Replacements in a minibinder against a Fusarium integral membrane protein

Target sequence: MSFIYVNRAAHVASLLPALFGINLLTRPEATLESFQYTVPKDPEARSLVSGLARIYGSRNVVISFLLFNISLSGNRKLMSYGFLGAIGMALTDGFVAKAVIGDGQWQHWGFVPIVVGLLIGINYTS

Starting binder sequence: ETLLEILEEDPEFVEEAFSTNFSTYLSLVEKAKKSGLSDKEYKDFVAMAFSNFVGGFLISIFLHELER

Folding the sequences together gives this model.
Amino acid sequence: MSFIYVNRAAHVASLLPALFGINLLTRPEATLESFQYTVPKDPEARSLVSGLARIYGSRNVVISFLLFNISLSGNRKLMSYGFLGAIGMALTDGFVAKAVIGDGQWQHWGFVPIVVGLLIGINYTS
Amino acid sequence: ETLLEILEEDPEFVEEAFSTNFSTYLSLVEKAKKSGLSDKEYKDFVAMAFSNFVGGFLISIFLHELER
Repeated sequence: MSFIYVNRAAHVASLLPALFGINLLTRPEATLESFQYTVPKDPEARSLVSGLARIYGSRNVVISFLLFNISLSGNRKLMSYGFLGAIGMALTDGFVAKAVIGDGQWQHWGFVPIVVGLLIGINYTS
Repeated sequence: ETLLEILEEDPEFVEEAFSTNFSTYLSLVEKAKKSGLSDKEYKDFVAMAFSNFVGGFLISIFLHELER
């Protein structure tokens, strides 16, 4: 498999956090409920939870933007660092989901094998 | 790894990035304590706030790597 195809896969994978982030930014309460987070009914508490969801969503969009631009560069070292960071975030999110919610860890941990495959491709294809 | 390399080369940057993101996390937790949330609502909020802290710290590290 040539690096061109690995790089295309990296571009696609880099966009996945943006989809999640856009949902949090545009539909914070619905997105949170789909992940089994409890959204308060009290208006002030609801505003706080929604605000944090939007902040977190924006960070996902920024991470996606950075990963996409790193992939455009074709710089294997930067791509490796970027996707290792993405693994760290996915592991953390899955662990937190399991520890706090008791469910949903695989929605995050499923991303890890895909990124491990990309890392192998980034470093071992020509 | 990359964090160790940055910590060795620019420890003030690592300290500032961690402190800024962690201070935000602590502020969010303090607000949640005062907001009358149920136990479940509070735990969910703190979990999201911690994930937000990790994301922010990672963004700071990525931006530092791009400057190199």

The structures and binding effects described here, however believable, were computed and not measured.

(1) Introduced together into the binder, N52D and F62L gave a predicted affinity that was about conserved. In the binder's third helix, D52 kept its backbone hydrogen bond to target R59 and turned the side-chain hydrogen bond into a salt bridge. The smaller L62 still lay against target L66 but no longer reached G82. The starting sequence remained the working design.

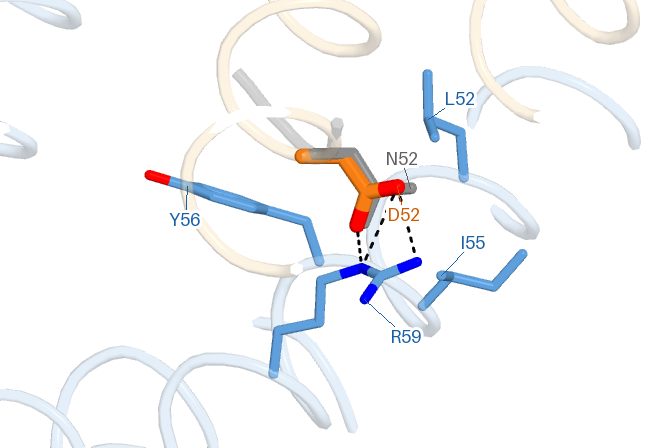
N52D beside target L52, Y56 and R59, with the old side chain gray, the new one orange and target residues blue. Only one of the repeated predictions is pictured each time, with dashes for its possible hydrogen bonds; some don't hold up in repeat predictions, and the text doesn't count them.

(2) With N52R alone, the working design was predicted to remain the better binder. The variant had no reliable bound structure. Binder N52 had hydrogen-bonded to target R59, so a long, positively charged side chain there probably met both repulsion and crowding.

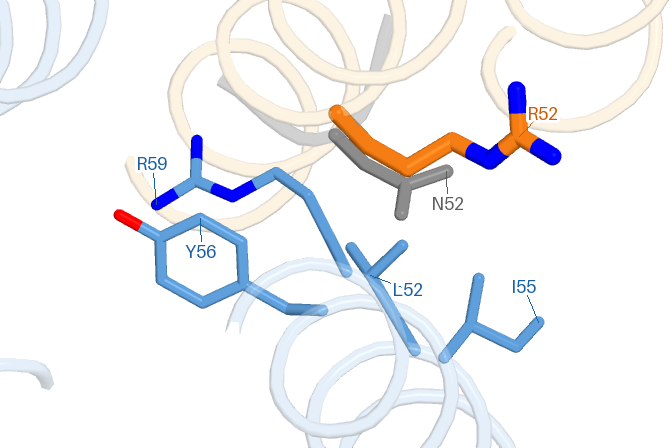
N52R near target L52, Y56 and R59.

(3) In the E1G, D44Q and N52D variant, the binder's modelled hold on the target was stronger. Q44, in the third helix, gave up one hydrogen bond to target T38 but kept the one to its backbone, and added packing against T38 and V100. D52 again paired with target R59, while the first residue still only grazed Y81. No single replacement could be credited, and all three entered the working design.

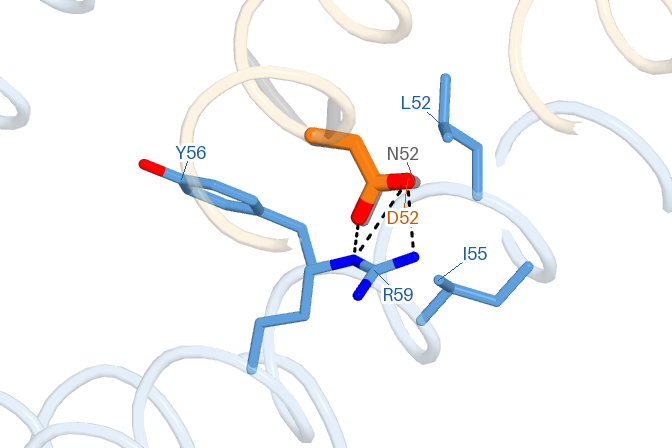
N52D near target L52, Y56 and R59.

(4) According to the structural model, G1R, Q44G and F45N greatly decreased binding, leaving no dependable complex. Glycine removed the side chain that had rested on target Y37, T38 and V100. Asparagine put a small polar group where binder F45 had covered the hydrophobic target residues L48, V49 and L52. Either loss could have been responsible.

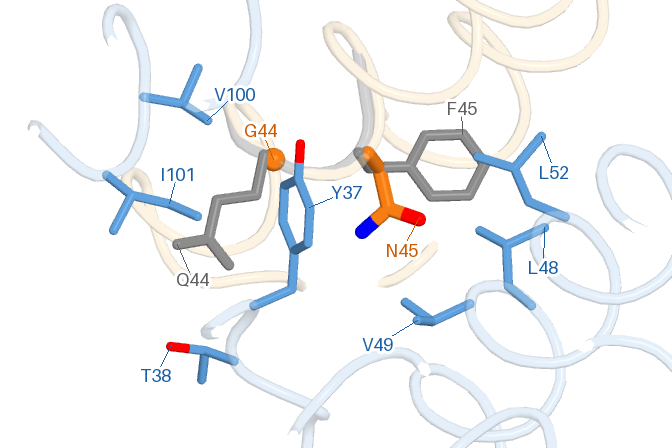
Q44G and F45N laid onto the earlier pose, near target Y37, T38, L48, V49, L52 and V100.

(5) One would have expected the T2Y, F45E and G55Y variant to bind far more weakly than the working design. Its placement on the target was uncertain. Glutamate brought a charge to the nonpolar patch under binder F45, and tyrosine may have been too large for position 55, close to target R59 and M89. Neither effect was separable from that of enlarging binder T2 beside target Y81.

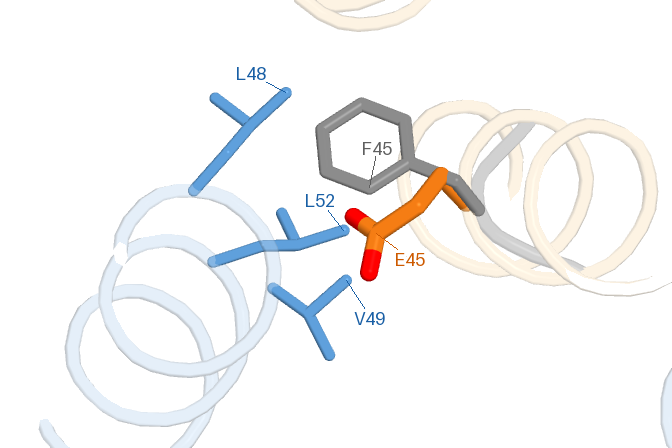
F45E laid onto the earlier pose, facing target L48, V49 and L52.

(6) Against the working design, K43F, A49K and F62H likely lost on binding by a wide margin. No convincing bound arrangement emerged. Binder K43 and A49 had only brushed target V100 and L52, respectively, whereas F62 had packed against L66 and G82. A polar histidine at 62, or a charged lysine near the target leucine, plausibly suited these nonpolar surfaces poorly.

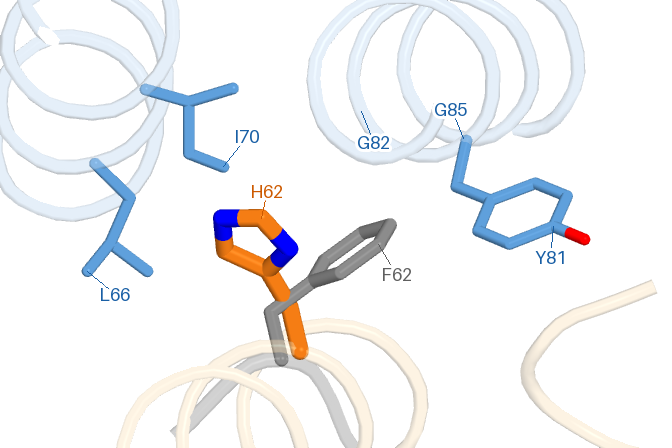
F62H laid onto the earlier pose, near target L66, I70, Y81 and G82.

(7) Introduced on its own, F62L gave an improved predicted affinity and joined the working design. Leucine kept the contact with target L66 and dropped that with G82. A smaller hydrophobic side chain may have fitted more easily, although the contacts alone did not explain the gain, and the same replacement had been part of a tie in variant 1.

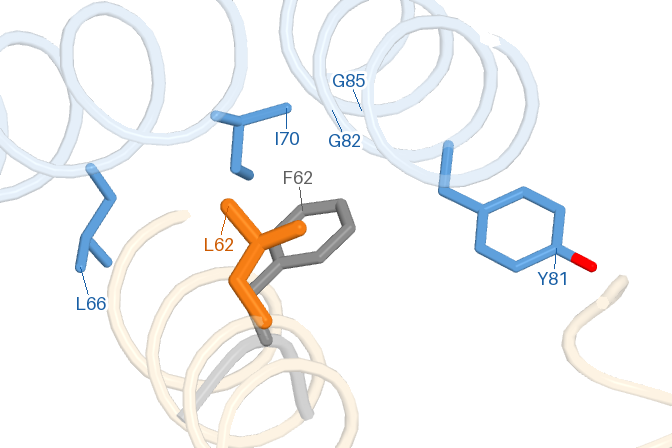
F62L near target L66, I70, Y81 and G82.

(8) With G1W and Q44M, the working design was predicted to remain much the better binder. Binder M44 reached target V49 but could not make the glutamine's hydrogen bond to the T38 backbone, and binder K40 also lost its bond to T38. W1 made no lasting contact, whereas G1 had by then formed a backbone hydrogen bond to target Y81. Extra nonpolar packing apparently did not repay these polar losses.

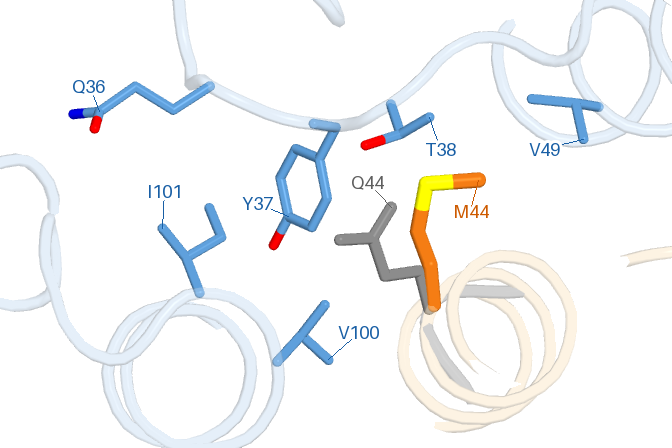
Q44M among target Y37, T38, V49 and V100.

(9) In the T2S and A47G variant, the binder's computed hold was stronger, and both replacements were kept. S2, in the first helix, settled against target Y81. G47, in the third, largely lost the alanine's packing on target V96 and V100, but binder K43 and Q44 gained hydrogen bonds to the backbones of target A99 and V100, respectively. Removing the methyl group perhaps let the helix approach more closely.

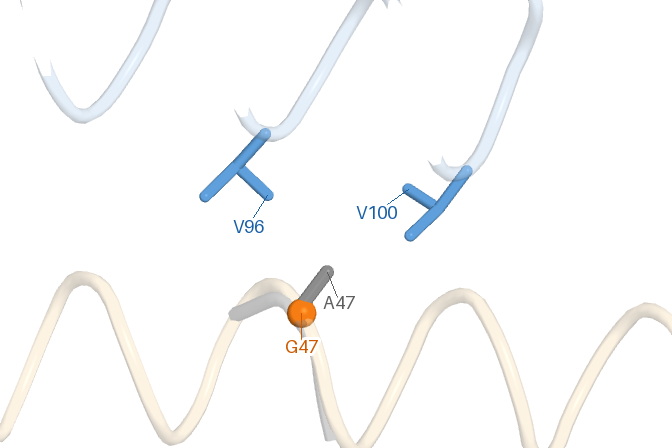
A47G opposite target V96 and V100.

(10) According to the structural model, D52Q left binding essentially unaffected, and aspartate stayed. Glutamine lost the salt bridge and backbone hydrogen bond to target R59 but lay against I55, Y56 and R59, while binder S51 picked up a backbone hydrogen bond to R59. The charge pair therefore seemed dispensable.

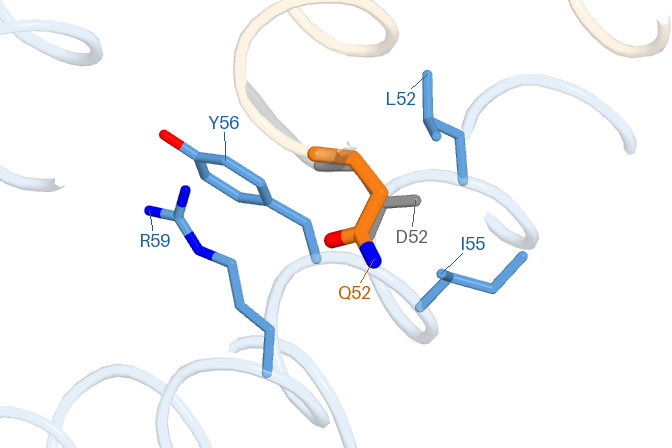
D52Q near target I55, Y56 and R59.

(11) One would have expected the L4F, L28H and A32G variant to bind more tightly, and it became the working design. In the second helix, H28 packed against target L52, which the leucine had only skimmed. Position 32 stayed at the fringe of target L48, and position 4 made no persistent contact. The histidine supplied the only evident gain, but it was not tested alone.

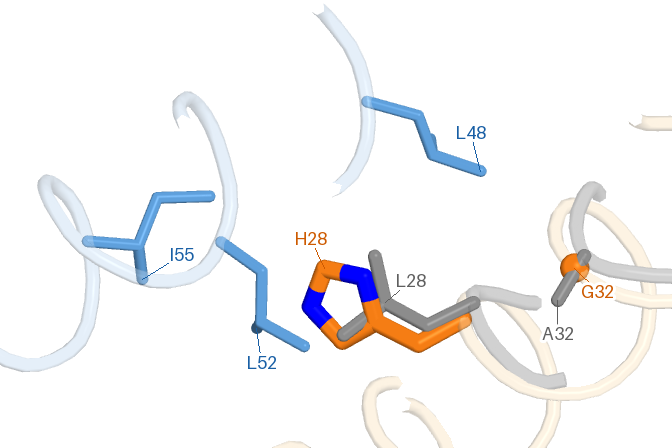
L28H and A32G near target L48, L52 and I55.

(12) Against the working design, S2Y, T24Y and G56Q likely lost on binding. Binder Y2 spread across target K77, S80, Y81 and L84 and hydrogen-bonded to Y81 and N123, while Y24 and Q56 scarcely met the target. However, binder D52 lost its packing on target L52 and R59, and binder M48 lost Y37. The added bulk may have disturbed the central fit.

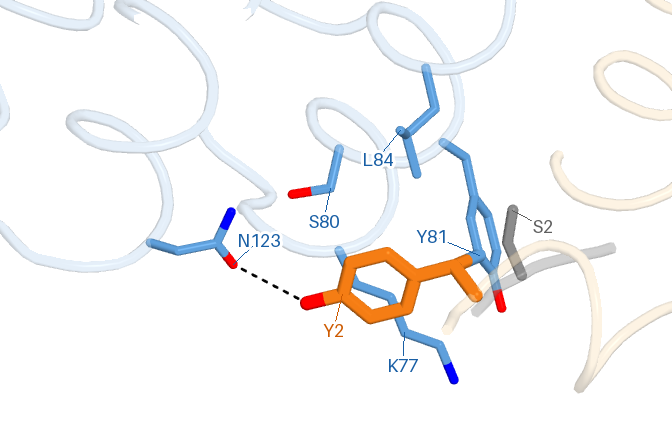
S2Y among target K77, S80, Y81, L84 and N123.

(13) Introduced together, F4L, D52F and L62F gave a compromised predicted affinity. Binder F52 packed on target I55, Y56 and R59 without any polar bond. F62 reached target I70, Y81 and G82 as well as L66, but binder E5 lost its bonds to K77 and Y81. Position 4 remained out of contact. The result agreed with the earlier preference for leucine at 62, without isolating it.

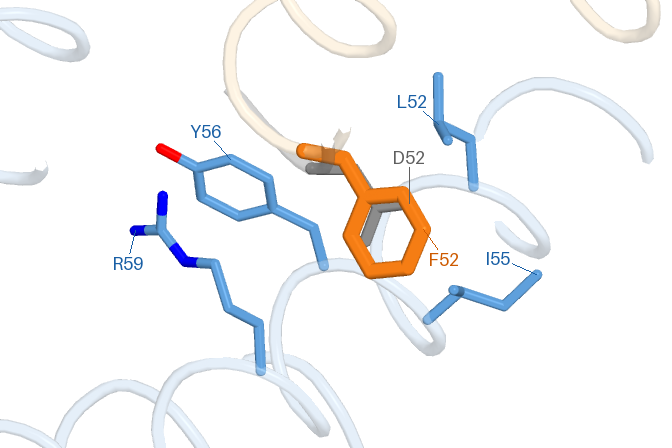
D52F near target I55, Y56 and R59.

(14) With S51T, the working design was predicted to be roughly matched, and serine was retained. Threonine still rested on target Y56 and added packing on V96, but lost the hydrogen bond to D93. The two changes may have offset each other.

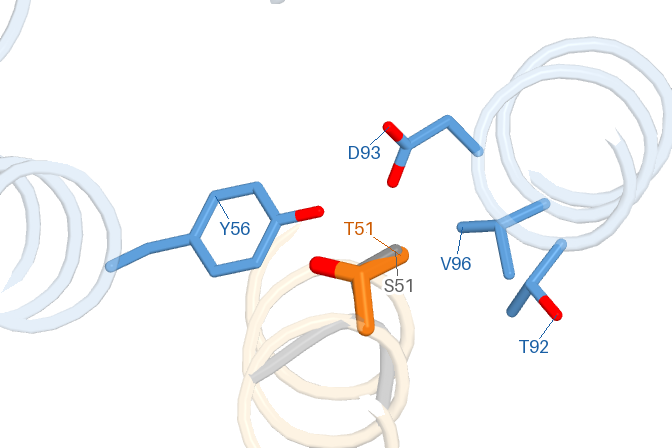
S51T near target Y56, D93 and V96.

(15) In the K43G, G55N and L62N variant, the modelled hold was far weaker, with no trustworthy complex. Glycine removed the lysine that had engaged target A99 and V100. Asparagines added bulk at binder position 55 and polarity against target L66. Each was a plausible cause.

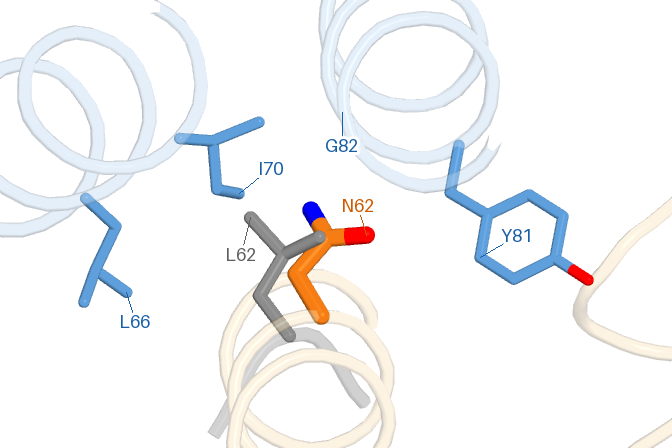
L62N laid onto the earlier pose, near target L66, I70 and Y81.

(16) According to the structural model, M48R and L62I sharply decreased binding, and the bound position could not be established. Binder M48 had nestled among target L32, Y37, L52 and A53, an unfavorable setting for a charge. Arginine was the likelier culprit, although the branching of isoleucine could also have mattered beside target L66.

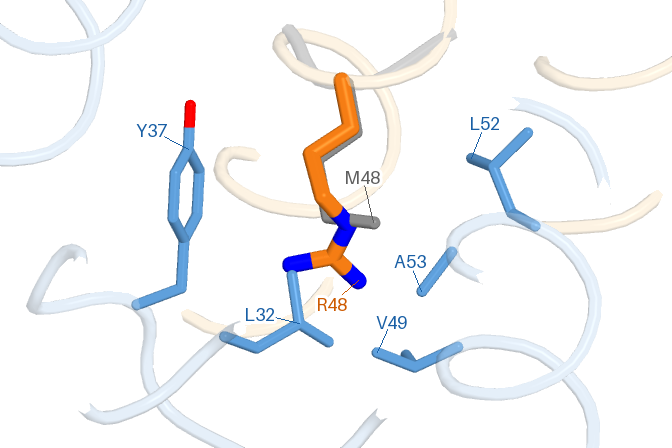
M48R laid onto the earlier pose, among target L32, Y37, L52 and A53.

The best design overall was variant 11, predicted to bind far better than the start through a confidently modelled interface. It carried E1G, T2S, L4F, L28H, A32G, D44Q, A47G, N52D and F62L.

Final binder sequence: GSLFEILEEDPEFVEEAFSTNFSTYLSHVEKGKKSGLSDKEYKQFVGMAFSDFVGGFLISILLHELER

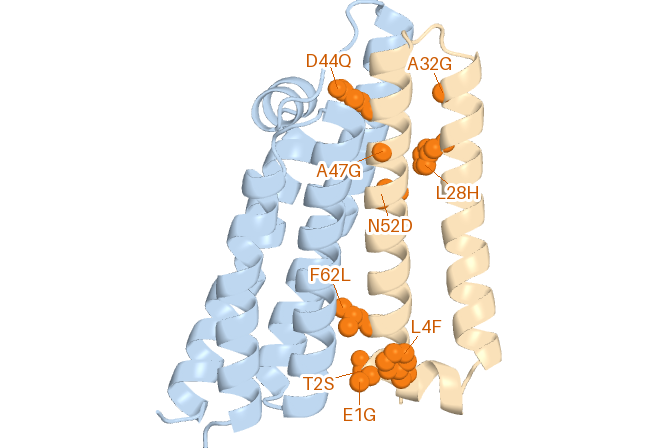
The final complex, with the target pale blue, the binder pale orange and side chains differing from the start as orange spheres.

The predictions favored an interface carried by the binder's third helix. Hydrophobic F45 and M48 covered the patch around target L52, with H28 alongside from the second helix. L58, I59, L62 and L63 met the surface running from target V62 and L66 to M89, and leucine was preferred to phenylalanine at 62.

Among polar contacts, the predictions favored binder K43 and Q44 bonding to the target backbone at T38, A99 and V100. Opposite target R59, binder position 52 accepted aspartate, asparagine or glutamine, but not arginine. Serine or threonine served at 51, and small residues at 2, 47 and 55 accompanied the best result.

The features to avoid, inferred mostly from combined replacements, were polar or charged groups at binder positions 45, 48 and 62, loss of hydrogen bonding at 43 and 44, and added bulk at 1, 2 and 55.